Interviewer: The target is a DUF1871 domain-containing protein from Acinetobacter: MNTEDKSDFFIHQLHEILLKDWDPKNIQKKPEFEDEYDSYIEDLLDIFAEENASQTQIVELLLYIEDTLSLKPNEKRAVSVADKIWQAFEEFIS

The starting antibody Fv, numbered sequentially along each chain, is: VH: EVQLQQSGPELVKPGASVKMSCKASGYTSTAYVMNWVKQSHGKSLEWIGRIYSLLGIIFYNQKFKGKATLTVDKSSRTAHMELRSLTSADSALYFCVRYEPKPFVLNEYWGQGTTVTVSS VL: DILLTQSPAILSVSPGERVSFSCRASQSISSKLHWYQQRTNGSPRLVIKYANQLASGIPSRFSGSGSGTDFTLSINSVESEDIADYYCQQSYSDPATFGGGTKLEIK

This is the structural model for those sequences.
Amino acid sequence: MNTEDKSDFFIHQLHEILLKDWDPKNIQKKPEFEDEYDSYIEDLLDIFAEENASQTQIVELLLYIEDTLSLKPNEKRAVSVADKIWQAFEEFIS
Amino acid sequence: EVQLQQSGPELVKPGASVKMSCKASGYTSTAYVMNWVKQSHGKSLEWIGRIYSLLGIIFYNQKFKGKATLTVDKSSRTAHMELRSLTSADSALYFCVRYEPKPFVLNEYWGQGTTVTVSS
Amino acid sequence: DILLTQSPAILSVSPGERVSFSCRASQSISSKLHWYQQRTNGSPRLVIKYANQLASGIPSRFSGSGSGTDFTLSINSVESEDIADYYCQQSYSDPATFGGGTKLEIK
Repeated sequence: MNTEDKSDFFIHQLHEILLKDWDPKNIQKKPEFEDEYDSYIEDLLDIFAEENASQTQIVELLLYIEDTLSLKPNEKRAVSVADKIWQAFEEFIS
Repeated sequence: EVQLQQSGPELVKPGASVKMSCKASGYTSTAYVMNWVKQSHGKSLEWIGRIYSLLGIIFYNQKFKGKATLTVDKSSRTAHMELRSLTSADSALYFCVRYEPKPFVLNEYWGQGTTVTVSS
Repeated sequence: DILLTQSPAILSVSPGERVSFSCRASQSISSKLHWYQQRTNGSPRLVIKYANQLASGIPSRFSGSGSGTDFTLSINSVESEDIADYYCQQSYSDPATFGGGTKLEIK
């Protein structure tokens, strides 16, 4: 798998995790809103672009976004989703 | 304090390619996000793409796919953009823009720009 | 692509006046809108980030407001060094896009 294909797959995994596993607005069954969380993929890439990336940073990002959306923060979901995101990142860099 | 130094102006013929460089001065990390922006006729600004130096991930504006190629040289800590198959429409001022890769912290540094002039 | 429409094309004001720049997006971009200043022969410089946050090193006479589709940059007392072109830029959806600019002049 070349570098471009690995990148596309990683970005696809992030999209799916945000839409299907995180989904704080509960929109995954509404195909017209499938792009709703796409702007947060860049925020995740910014975390991974640092040499000192950590799962804690992902949890903090997810909780921060939930707060800015005026939603009740859900720490258990944020931790679970962050773990899935981290596993996707580890696969990407393997 | 980060300052970006871009390579000098280019005067080239149609059909040629140019490769311009962008390097941060001083002591900087190898982990950065480099954006490239075209400014036509001293006013219109267009985003070309960005490259994540550590991740190796590249995003292109679809308009510039096939025209621009973004790369980084980790050993020299220099980012490059190559423009191919040049036409008069490619004559413009091209900026590199370095962003800090932290969520919701938008600090950015702009290079001085590289002028490309395509003449017949 | 998200279209950003800036108005007016030219603002001509006297020193000390308050001035406002308008940027309208073709769809909601939340608060992911940024304002840049570009002086003659200079590089763009970030003035306002995320609709209403003052960028580092920018004087407090600059402020920003808005969310969704309608955004405003304001200078509460224009100084001669504020003569420049001003651009809005959205980072909500790739490709990032810029407005066409508004030129600030001193009359």

Designer: All complexes here are computer models, and the binding outcomes drawn from them are predictions, not measurements.

Interviewer: What does light Y92R, in CDR-L3, do?

Designer: Predicted binding is reduced. Tyrosine rests against target S39, while arginine forms salt bridges with target D35 and E36 and hydrogen-bonds to the D35 backbone. These favorable-looking contacts don't explain the decline.

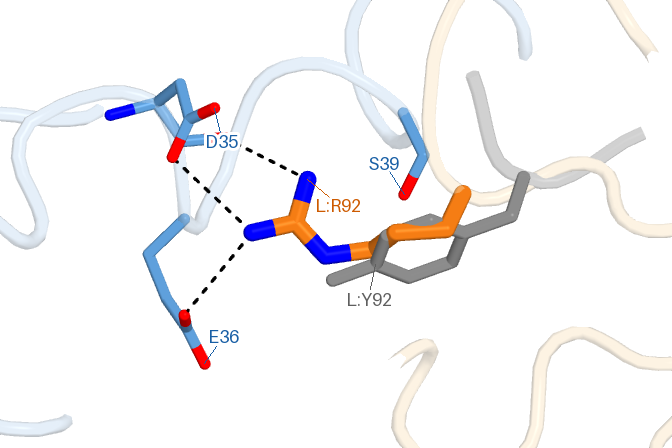
Light Y92R near target D35, E36 and S39, with the old side chain gray, the new one orange and target residues blue. These views use one predicted model apiece and draw its polar contacts as dashes; the text goes by what most predictions agree on, which may be fewer bonds.

Interviewer: And heavy T30I/F104L?

Designer: Predicted binding is essentially unchanged. In CDR-H1, a hydrogen bond to target E51 becomes a packing contact. In CDR-H3, leucine loses the ring's hold on target D43, L61 and Y64. The mutations might offset each other, but the parent stays.

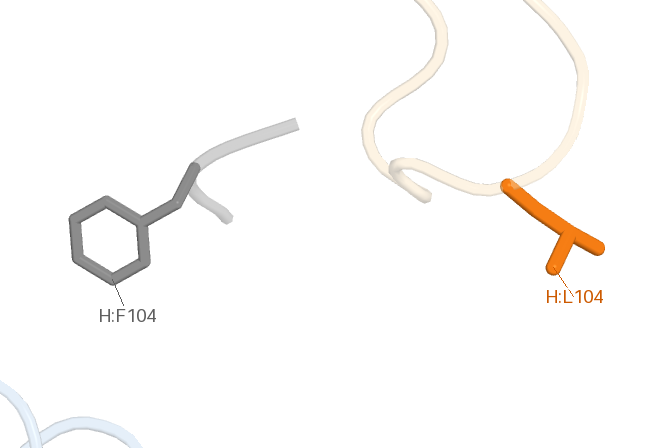
Heavy F104L, with the old binder overlaid on the new pose and no target residue close enough to draw.

Interviewer: How about heavy R50D, in CDR-H2?

Designer: It underperforms in silico. The salt bridge to target E42 disappears, and the antibody docks differently, with the aspartate near target E75. This acidic surface probably repels added negative charge.

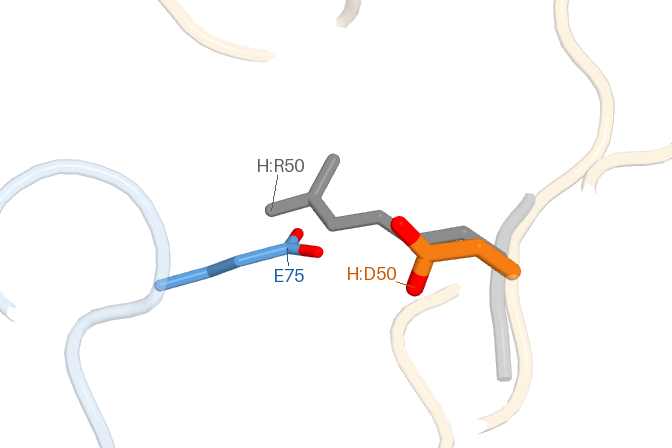
Heavy R50D near target E75, with the old binder overlaid on the new pose.

Interviewer: What about light K32R, in CDR-L1?

Designer: This candidate is expected to be a stronger binder and becomes the parent. Arginine keeps the packing on target S39 and the salt bridge to D43, though not lysine's hydrogen bond to the S39 backbone. Heavy P103 also gains contact with target D46. The broader charged group may seat the loops better.

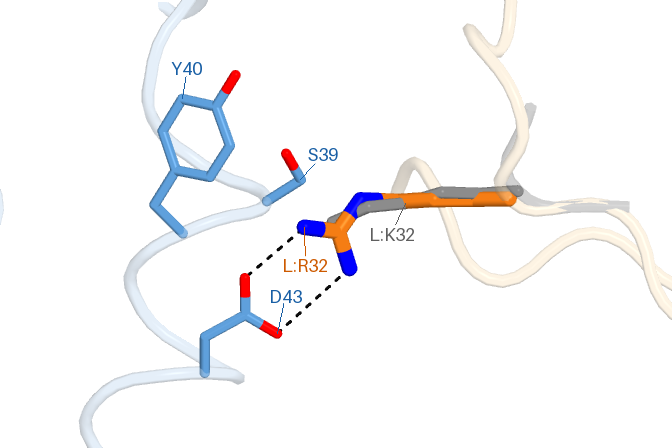
Light K32R beside target S39, Y40 and D43.

Interviewer: How does heavy Y52V with light R32T fare?

Designer: Predicted binding is greatly reduced. The parent's tyrosine, in CDR-H2, lies against target L45, and its arginine pairs with target D43. With both shortened, no reliable docking emerges, and neither mutation can be blamed alone.

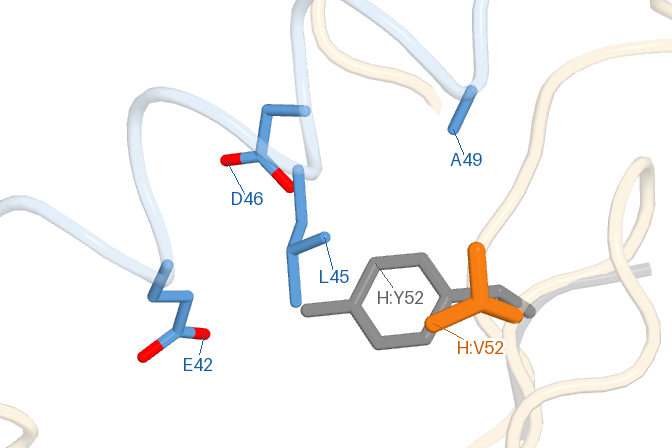
Heavy Y52V, overlaid on the earlier pose, near target E42, L45, D46 and A49.

Interviewer: And light A96Y, in CDR-L3?

Designer: It outperforms the parent in silico and replaces it. Alanine makes no lasting contact, whereas tyrosine leans on target E42 and hydrogen-bonds to it. The ring probably fills unused space while giving the carboxylate a partner.

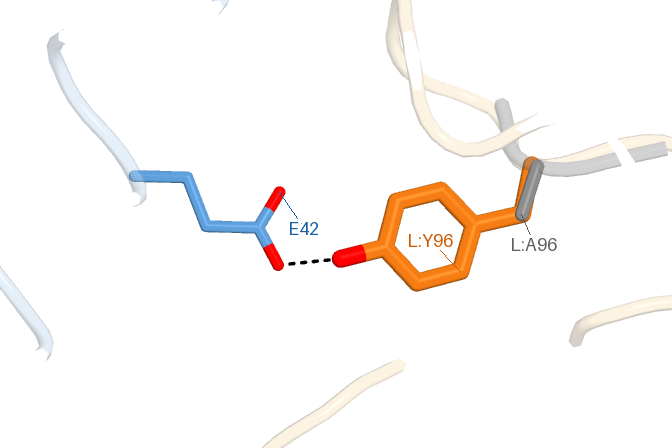
Light A96Y beside target E42.

Interviewer: What comes of heavy L54K/Y99R?

Designer: Predicted binding is improved, so both mutations carry forward. In CDR-H3, arginine replaces tyrosine's hydrogen bond to target D46 with salt bridges to E42 and D46, and heavy P103 picks up target D43. In CDR-H2, lysine gives up leucine's packing on target E51, which also loses its bond to heavy T30. Added positive charge plausibly helps, though neither mutation is isolated.

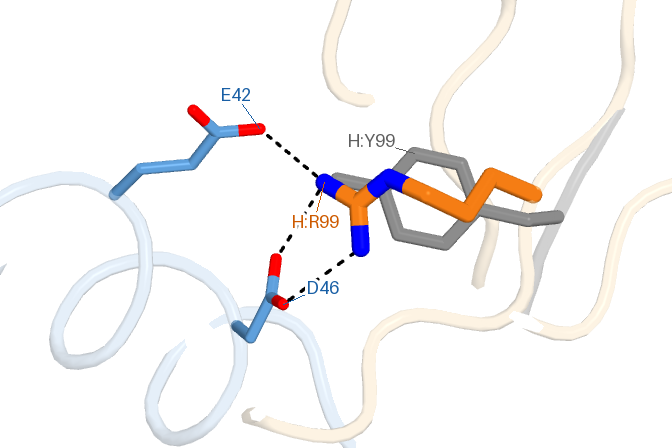
Heavy Y99R beside target E42 and D46.

Interviewer: What about heavy P101F, in CDR-H3?

Designer: It is expected to be a much weaker binder. Phenylalanine touches target D46, A49 and E50, just as proline does. However, heavy P103 leaves target D43 and D46, and heavy I57 leaves target S7, despite new contacts from heavy K54. Proline may be holding the loop in shape.

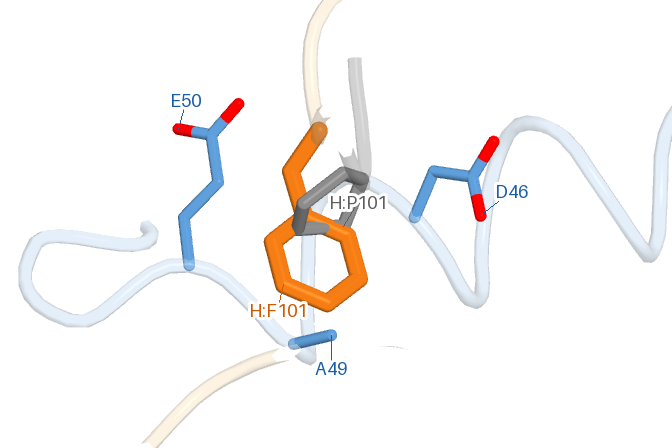
Heavy P101F beside target D46, A49 and E50.

Interviewer: And heavy T30L?

Designer: Predicted binding stays about level. In this parent threonine no longer holds the target, and leucine doesn't reach it consistently either. The mutation is not kept.

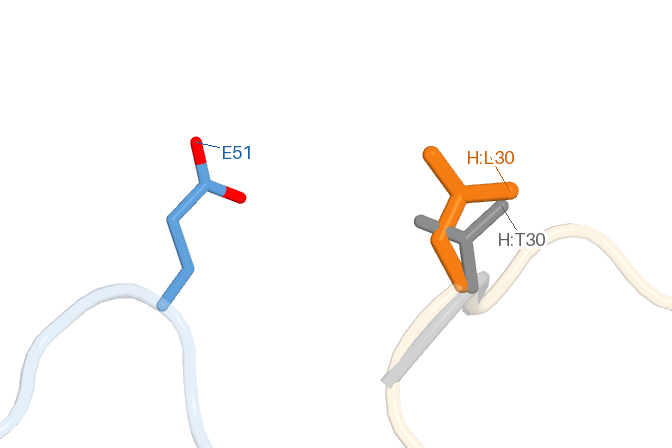
Heavy T30L near target E51.

Interviewer: How does heavy R99N with light R32M do?

Designer: It underperforms badly in silico. Asparagine loses the salt bridges to target E42 and D46. Methionine loses the one to target D43 and only grazes S39, where arginine hydrogen-bonds. Stripping positive charge from opposite this acidic patch is the likely cause, though each mutation's share is unknown.

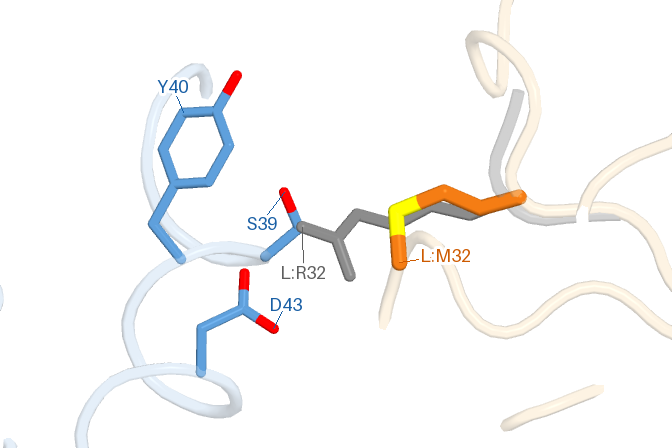
Light R32M beside target S39, Y40 and D43.

Interviewer: What about heavy Y52E/I57W, both in CDR-H2?

Designer: Predicted binding is reduced. Glutamate moves from tyrosine's partner, target L45, to A49, which heavy L55 lets go. Tryptophan keeps target F10 and F92, drops S7, and adds L45 and F48. Heavy R50 and K54 also gain polar contacts. An acid beside hydrophobic and acidic surface may outweigh those gains, but tryptophan could also be responsible.

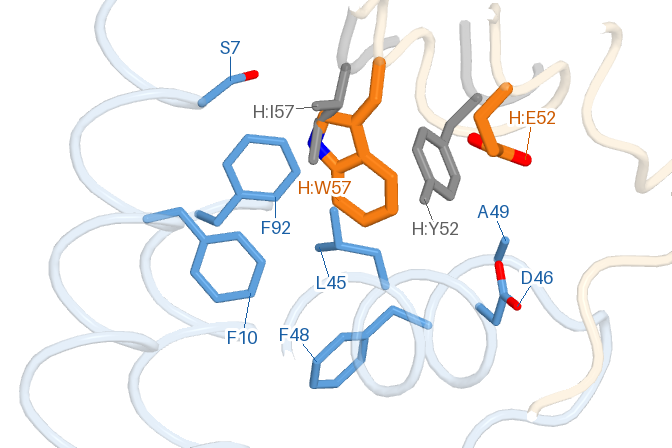
Heavy Y52E/I57W among target S7, F10, L45, D46, F48, A49 and F92.

Interviewer: And heavy P103R, in CDR-H3?

Designer: This one is expected to be a weaker binder. Proline sits against target D43 and D46, but arginine packs against target L61 instead of pairing with them. Neighboring heavy F104 loses target D43 and L61. Loop shape seems to matter more than charge here.

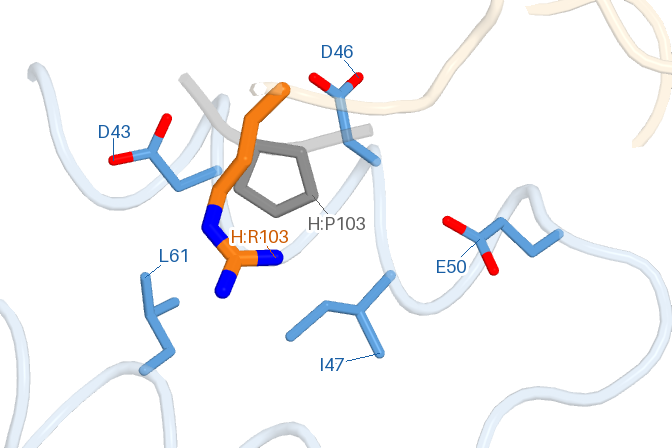
Heavy P103R near target D43, D46, I47, E50 and L61.

Interviewer: What happens with heavy R99P and light R32K?

Designer: Predicted binding is sharply reduced. Proline only brushes target D46, with no salt bridges. Lysine contacts target S39 and Y40 but loses D43. The pose shifts, bringing heavy R50 and Y52 to target E42 and taking heavy P101 off target D46 and A49. Lysine already trails arginine at light 32, and proline may compound that by removing charge and bending CDR-H3.

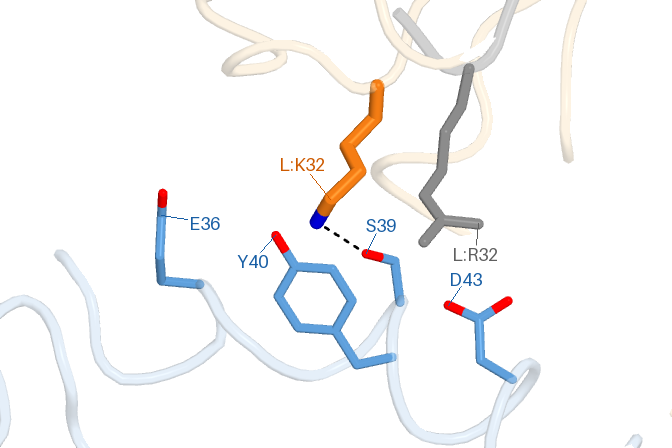
Light R32K beside target E36, S39, Y40 and D43.

Interviewer: And heavy Y52G/P101R?

Designer: It underperforms by a wide margin in silico, and the model finds no dependable pose. The ring against target L45 is gone, as is the proline against target D46, A49 and E50. Both loops may become too flexible.

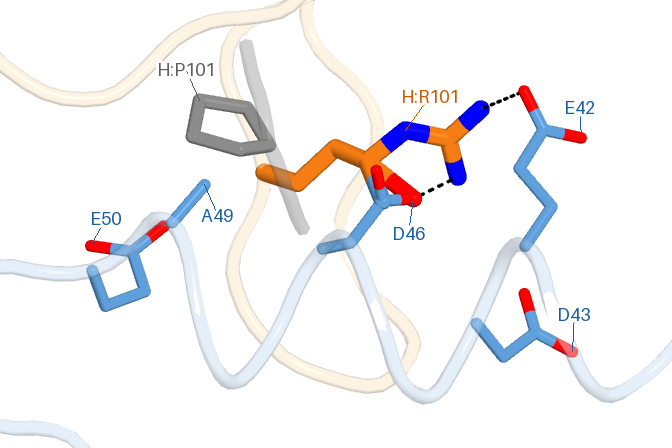
Heavy P101R near target E42, D43, D46, A49 and E50.

Interviewer: What about heavy R99K?

Designer: Predicted binding is about the same, and the parent stays. Lysine lacks arginine's steady salt bridges to target E42 and D46, and light D94 comes near the like-charged target E42. The contacts don't explain the tie, but nearby positive charge may be enough without exact pairing.

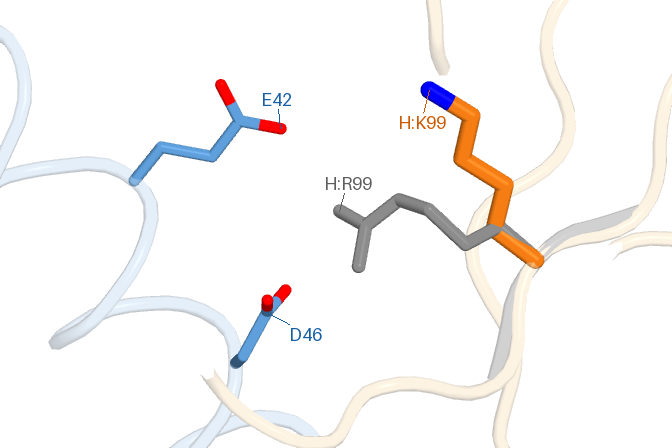
Heavy R99K near target E42 and D46.

Interviewer: How does heavy F104G fare?

Designer: It is expected to be a weaker binder. The ring covers target D43, L61, Y64 and I65, while glycine scarcely meets D43. Given the earlier tie involving leucine, this mostly hydrophobic patch may want bulk without strictly needing a ring.

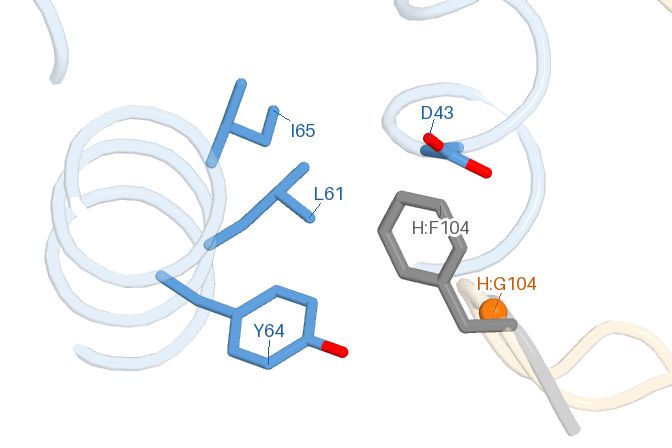
Heavy F104G near target D43, L61, Y64 and I65.

Interviewer: And light Y92R on the current parent?

Designer: This time predicted binding is roughly unchanged. Arginine trades packing on target S39 for hydrogen bonds to the backbone of target D35 and E36. The same mutation can evidently fare differently in another parent. Tyrosine stays.

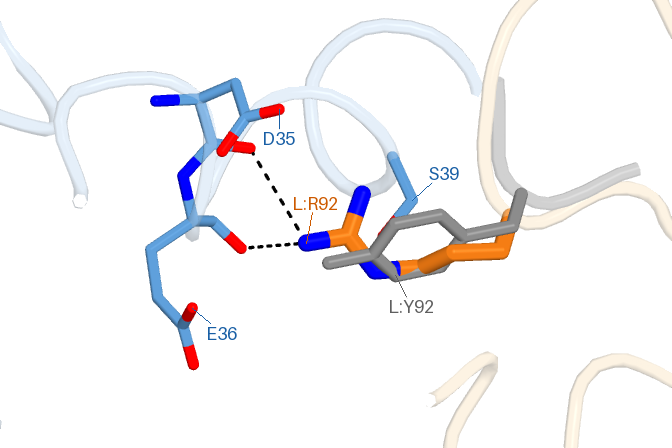
Light Y92R near target D35, E36 and S39.

Interviewer: What about heavy V33Y/Y52N?

Designer: Predicted binding is far lower. Valine, in CDR-H1, only skims target D46, while tyrosine packs against target S39 and D43 and hydrogen-bonds to D43. Asparagine bonds to target S39, abandoning L45. These contacts belong to a different pose, so added bulk, the lost ring or both may disrupt the original fit.

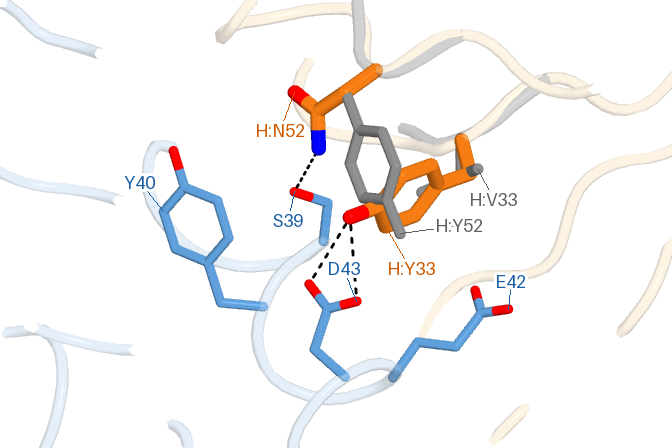
Heavy V33Y/Y52N near target S39, Y40, E42 and D43, with the old binder overlaid on the new pose.

Interviewer: Which design comes out best?

Designer: The one carrying heavy L54K/Y99R and light K32R/A96Y. It is expected to be a much stronger binder than the start, and its interface is modeled with confidence.

Its sequence is: VH: EVQLQQSGPELVKPGASVKMSCKASGYTSTAYVMNWVKQSHGKSLEWIGRIYSKLGIIFYNQKFKGKATLTVDKSSRTAHMELRSLTSADSALYFCVRREPKPFVLNEYWGQGTTVTVSS VL: DILLTQSPAILSVSPGERVSFSCRASQSISSRLHWYQQRTNGSPRLVIKYANQLASGIPSRFSGSGSGTDFTLSINSVESEDIADYYCQQSYSDPYTFGGGTKLEIK

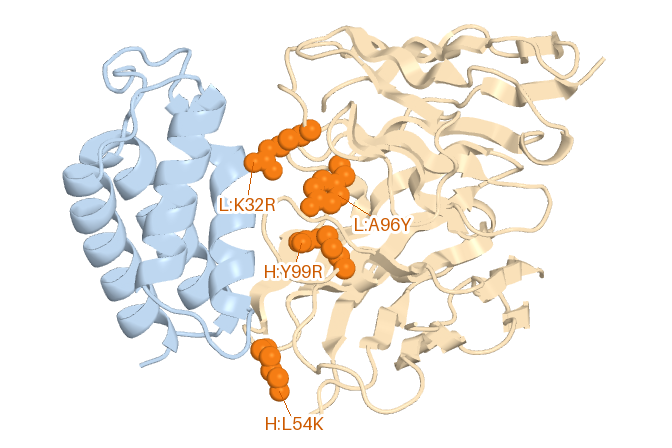
The final complex, with the target pale blue, the binder pale orange and side chains that differ from the start as orange spheres.

Interviewer: What does this target want from a binder?

Designer: The predictions favor positive charge and hydrogen-bond donors facing its acidic helix. That means arginine at light 32 for target S39 and D43, arginine or lysine at heavy 99 near target E42 and D46, and tyrosine at light 96 for target E42. At the edge, framework heavy K65 pairs with target E4.

They also favor hydrophobic cover alongside. Heavy Y52, L55, I57 and F59 span target F10, I11, L45, F48, A49 and F92, though none is changed alone. A bulky side chain at heavy 104 suits target L61, Y64 and I65, with prolines at heavy 101 and 103 probably shaping that loop. Heavy 30 appears tolerant, and arginine offers no advantage over tyrosine at light 92.

The predictions argue against an acid at heavy 50, replacing either proline, cutting heavy 104 to glycine, or neutralizing heavy 99 and light 32 together. Every candidate that replaces heavy Y52 also underperforms, always alongside another mutation. Added charge appears useful only where it preserves the fit of the loops.